# Fitting a minibinder to an arginine-rich site on citrate lyase holo-[acyl-carrier protein] synthase

A surface that mixes arginines with hydrophobic side chains and exposed backbone poses a chemical problem: a partner must cover the nonpolar atoms while compensating polar groups for the water they lose. The citrate lyase holo-[acyl-carrier protein] synthase from Moritella presented such a site, formed mainly by a helix and a strand.

Target sequence: MLASTKTVDLFEVIANKDNRVKRQEEWLKSHSLPLISFSINMPGPEKNNALTDVIFRQGMHAIRNTCASYGWTIVNRQIHRANTGAEAIMVVDIDDVNALKIAMMRIEHTHAMGRLMDIDVLAVSGEIISRDNQGFGKRQCYICDDEAVVCARSKRHDLPTLLQKIEEIVNNA

Starting 71-residue minibinder: MEKEYKITAEEFKKQFPGIIAKDLDELLKDATLNSILILVFELDGKKYKVEIKPNPDKPEPDITVTETPLN

All structures and binding effects described here were computed predictions, not experimental findings. Each variant was compared with its parent sequence, the best design at that point. Residues belong to the binder unless assigned to the target.

## 1. P17→F, L33→F and I36→V

Once these mutations were made, the predicted interaction was undermined. Loop residue L33 had rested against target R64, I74 and R77, whereas neither new phenylalanine found a lasting contact. V36 preserved the contacts of I36. Lost packing at position 33 was a plausible cause, although it was not isolated.

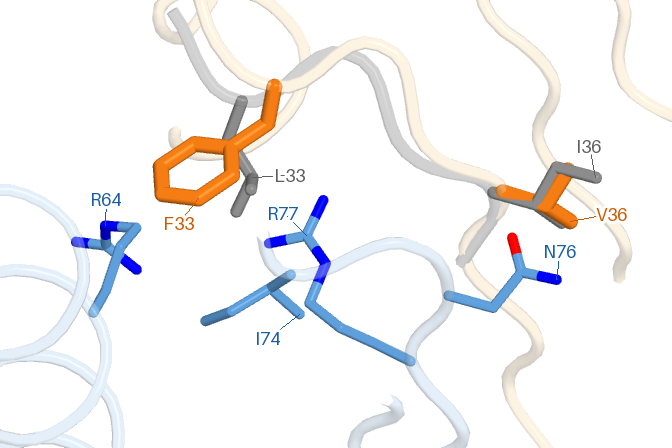
I36→V and L33→F beside target R64, I74, N76 and R77, with old side chains gray, new ones orange and target residues blue. Only one of the repeated predictions is pictured each time, with dashes for its possible hydrogen bonds; the text follows the consensus of the predictions, so the two can differ.

## 2. E26→A

The E26→A variant was predicted to bind about equally well. E26, in the second helix, had only grazed target R57, and alanine made no stable contact. The binder shifted, exchanging contacts of I19 for backbone hydrogen bonds with target M1 and A3, which may have balanced the losses.

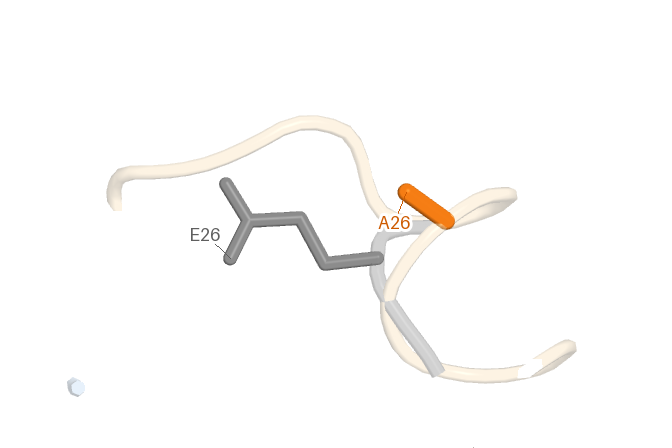
E26→A, with the old binder superimposed on the new pose.

## 3. D23→P, E26→G and F41→Y

These mutations were expected to weaken binding greatly. D23 lost its salt bridges to target R57 and R81, and none of the new residues engaged the target consistently. Besides removing negative charge, proline and glycine may have destabilized the second helix.

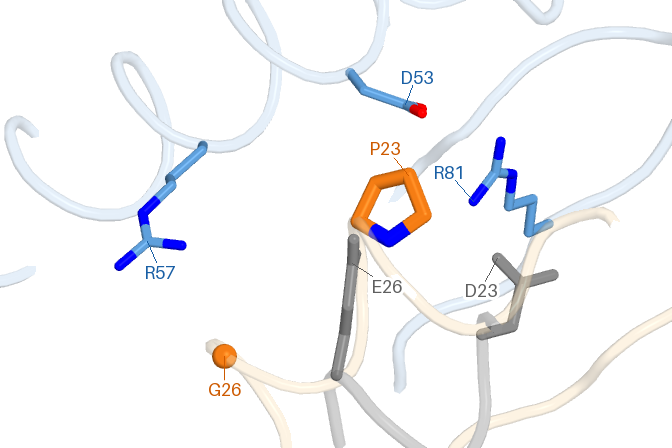
D23→P and E26→G near target D53, R57 and R81, with the old binder superimposed on the new pose.

## 4. L37→N

For L37→N, predicted binding moved upward. In the second strand, leucine had lain against target R77 and I79, while asparagine hydrogen-bonded to that arginine. Nearby, D23 gained contact with target I79, and E26 with target M60 and, through a salt bridge, R64. The small polar side chain may have let the helix settle more closely. This variant became the parent sequence.

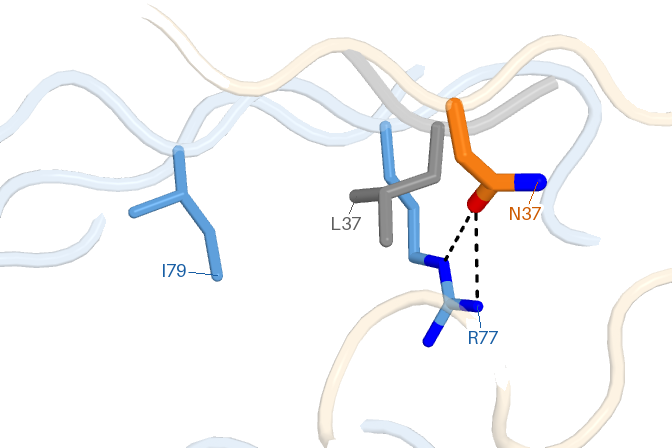
L37→N beside target R77 and I79.

## 5. I20→V, D30→L and N34→D

With these mutations installed, the model gave an equivalent binder, and the parent sequence was retained. Loop position 30 exchanged its salt bridge to target R64 for added packing against target R77. V20 reached target L2, while position 34 stayed peripheral. Gains and losses may have cancelled.

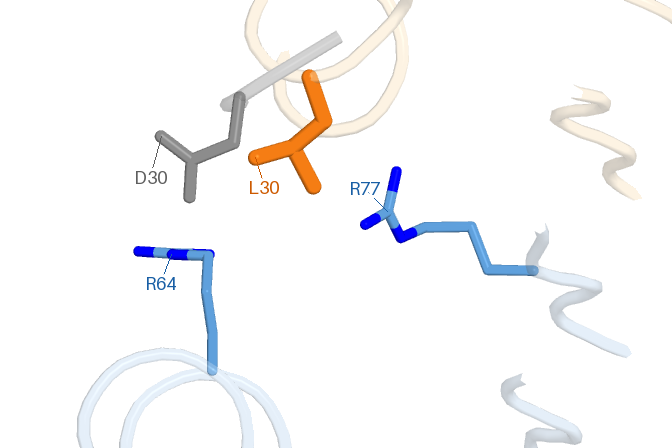
D30→L beside target R64 and R77.

## 6. K29→Q

The binder bearing K29→Q was predicted to engage the target about as tightly as the parent sequence. Glutamine replaced a like-charge encounter with target R64 by a hydrogen bond, and the loop backbone still bonded to target R77. This apparently favorable exchange was not sufficient, and it was not carried forward.

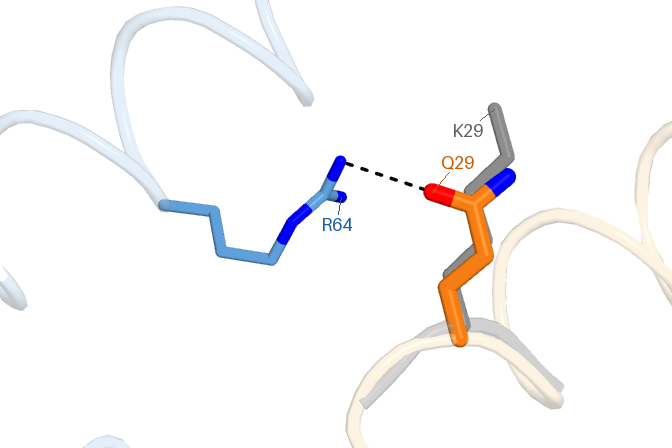
K29→Q beside target R64.

## 7. D23→E

Once D23→E was made, the computed interaction weakened. Glutamate kept the contact with target I79 and the salt bridge to target R81, but lost the bridge to target R57. K22 also lost its pairing with target D53. Since charge was conserved, the extra methylene probably disturbed the geometry of this network.

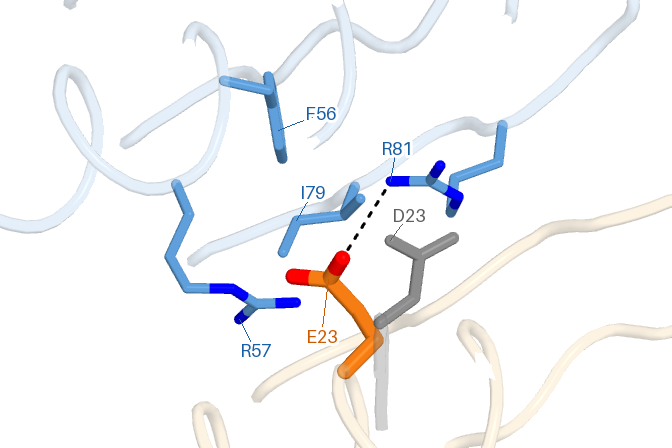
D23→E among target F56, R57, I79 and R81.

## 8. D23→F, L39→F and V40→E

This variant was predicted to bind far worse. F23 lay against target F56, R57, I79 and R81 but could form no salt bridges. In the strand, F39 still touched target I79, while E40 kept the backbone pairing and traded packing against target Q78 and H80 for a hydrogen bond to the histidine. Aromatic bulk seemed a poor substitute for aspartate, although all three mutations could have contributed.

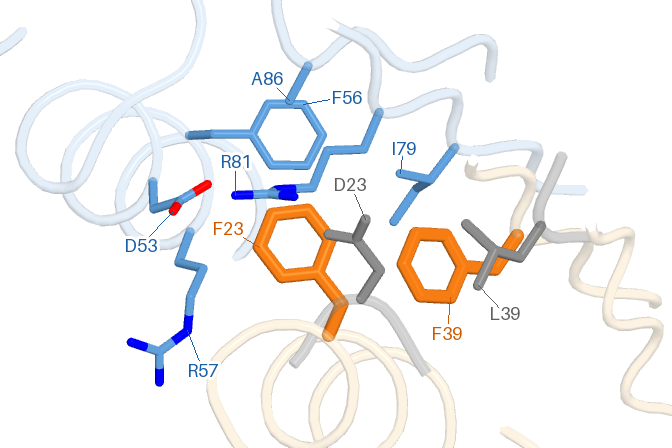
D23→F and L39→F among target D53, F56, R57, I79, R81 and A86.

## 9. E26→K, I36→V and F41→L

This combination was expected to weaken binding severely. E26 had covered target M60 and I79 and paired with target R64; lysine lost those contacts and brought positive charge beside the arginine. V36 lost a backbone bond to target V75, and L41 leaned against target R81. Charge reversal was a likely contributor, but was not tested alone.

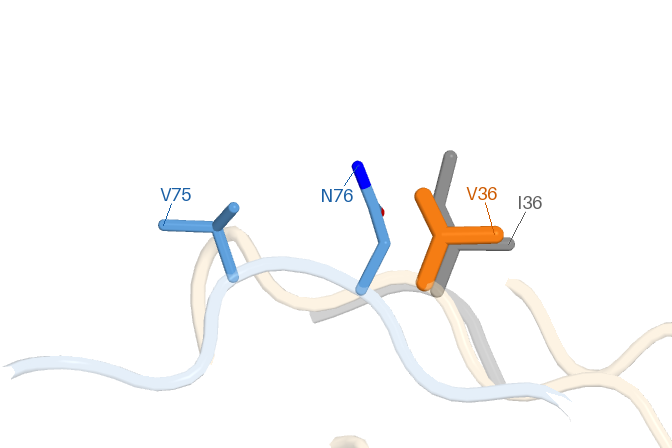
I36→V beside target V75 and N76.

## 10. I20→L, K29→A and I36→N

Across these mutations, the direction of predicted binding was upward. A29 removed a positive charge beside target R64 while retaining packing there and a backbone bond to target R77. N36 kept only its backbone hydrogen bond to target N76, and position 20 remained marginal. Elsewhere, the E26 backbone gained a bond to target R77, and N37 switched to that arginine's backbone.

Charge relief alone seemed an incomplete explanation, since K29→Q had been neutral, and no single mutation could be credited. All three joined N37 in the new parent sequence.

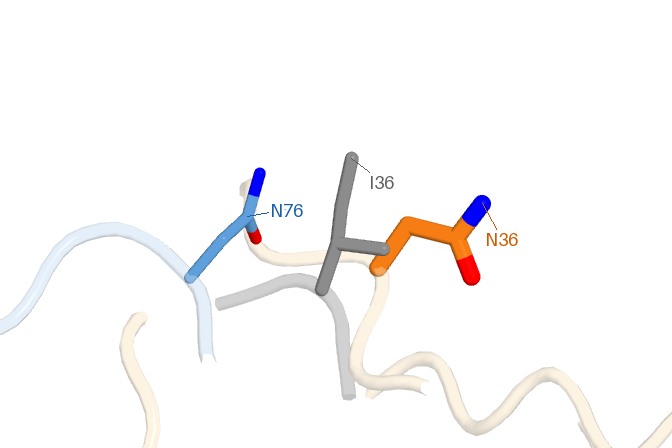
I36→N beside target N76.

## 11. N37→Q

With N37→Q installed, the model gave a far inferior binder. Glutamine hydrogen-bonded to target R77, but no longer to its backbone. E26 lost its contacts with target M60 and R64, and L27 its backbone bond to target R77. The longer amide apparently disrupted the seating of the neighboring helix.

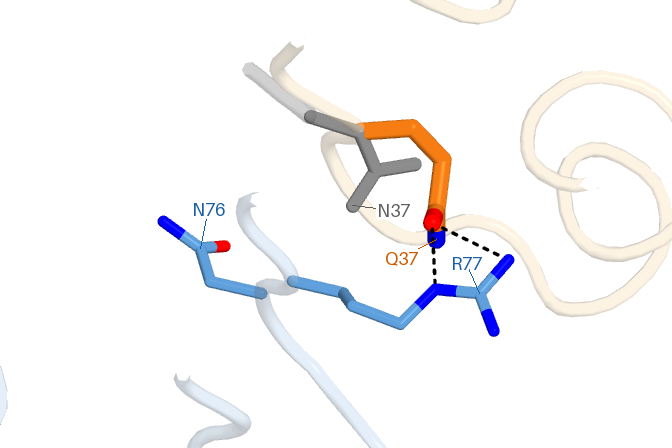
N37→Q beside target N76 and R77.

## 12. K22→R

The binder bearing K22→R engaged the target, in the model, about as tightly as the parent sequence, which was kept. Arginine at this helical position added a salt bridge to target D53 but remained close to the like charge of target R57, perhaps limiting any benefit.

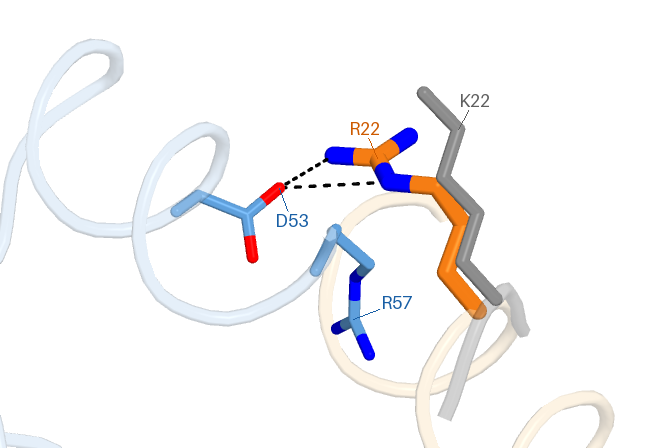
K22→R beside target D53 and R57.

## 13. L27→Y

Once L27→Y was made, the predicted interaction suffered. Leucine had fitted against target R77 and I79, with its backbone bonded to the arginine, which tyrosine merely brushed. E26 again lost target M60 and R64, suggesting that the ring was too large for this face of the helix.

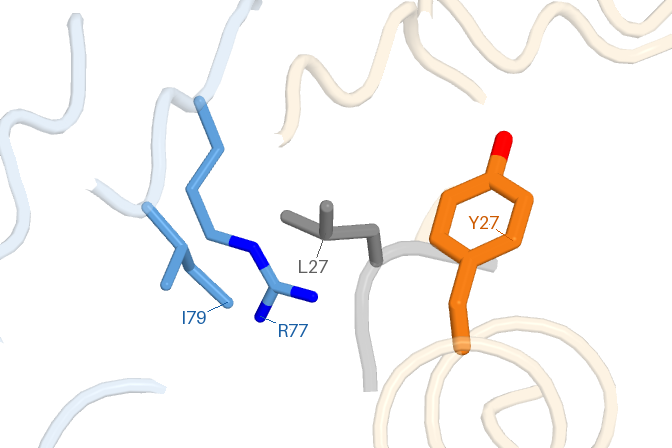
L27→Y beside target R77 and I79.

## 14. F41→L

The F41→L variant was predicted to bind worse. Leucine made more contact with target R81 than phenylalanine had, so the local contacts did not explain the result. A29 lost its hold on target R64 and R77, hinting that this strand residue supported the interface indirectly.

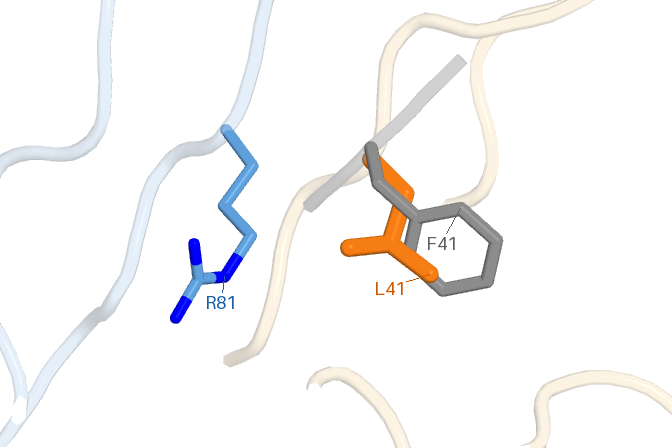
F41→L beside target R81.

## 15. D30→N

D30→N was expected to leave binding essentially unchanged, and was not adopted. Asparagine stayed against target R64 without the salt bridge. Together with variant 5, this suggested that the charge at position 30 was dispensable.

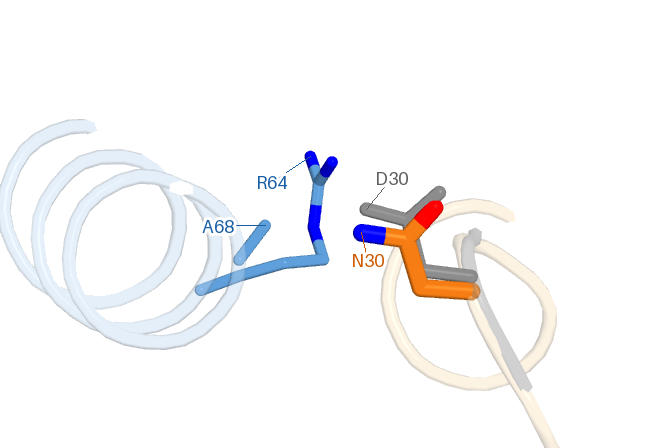
D30→N beside target R64 and A68.

## 16. E26→Y, D30→L and A31→L

For these mutations, predicted binding moved sharply downward. Y26 lay against target M60 and H61 but lacked the salt bridges to target R64 and R77. L30 touched both arginines, and L31 found no stable partner. The pose shifted, and L27 and A29 lost their backbone bonds to target R77. Loss of glutamate was a plausible cause, although the leucines could not be excluded.

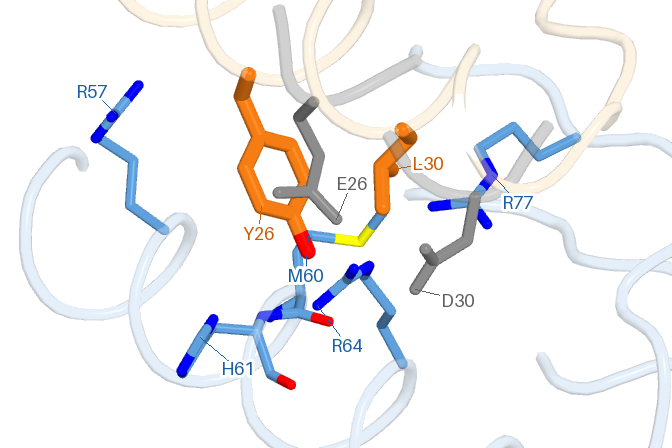
E26→Y and D30→L among target R57, M60, H61, R64 and R77.

## The best design and what the predictions favored

Variant 10, carrying I20→L, K29→A, I36→N and L37→N, was the best design and was predicted to bind far better than the start.

Final sequence: MEKEYKITAEEFKKQFPGILAKDLDELLADATLNSNNILVFELDGKKYKVEIKPNPDKPEPDITVTETPLN

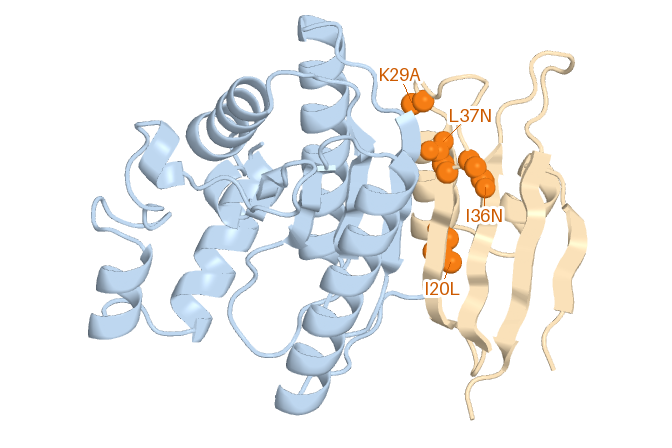
The final complex, with the target pale blue, the binder pale orange and side chains that differ from the start as orange spheres.

The confidently modelled interface rested on strand pairing between I38 and V40 and the backbone of target R77, I79 and R81, with hydrophobic side chains at positions 38 to 40 covering target Q78, I79 and H80. Beside these, the predictions favored a short amide at 37, over either leucine or glutamine.

On the helix, they favored aspartate at 23 facing target R81, leucine at 27 against target R77 and I79 and, once N37 was present, apparently glutamate at 26 between target R64 and R77. Phenylalanine was preferred to leucine at 41, while L20, A29 and N36 were supported only as a group. Positions 22 and 30 tolerated the substitutions tried. The predictions argued against lengthening D23 or N37 and against tyrosine at 27, and less directly against phenylalanine at 33, helix-breaking residues, or positive charge at 26.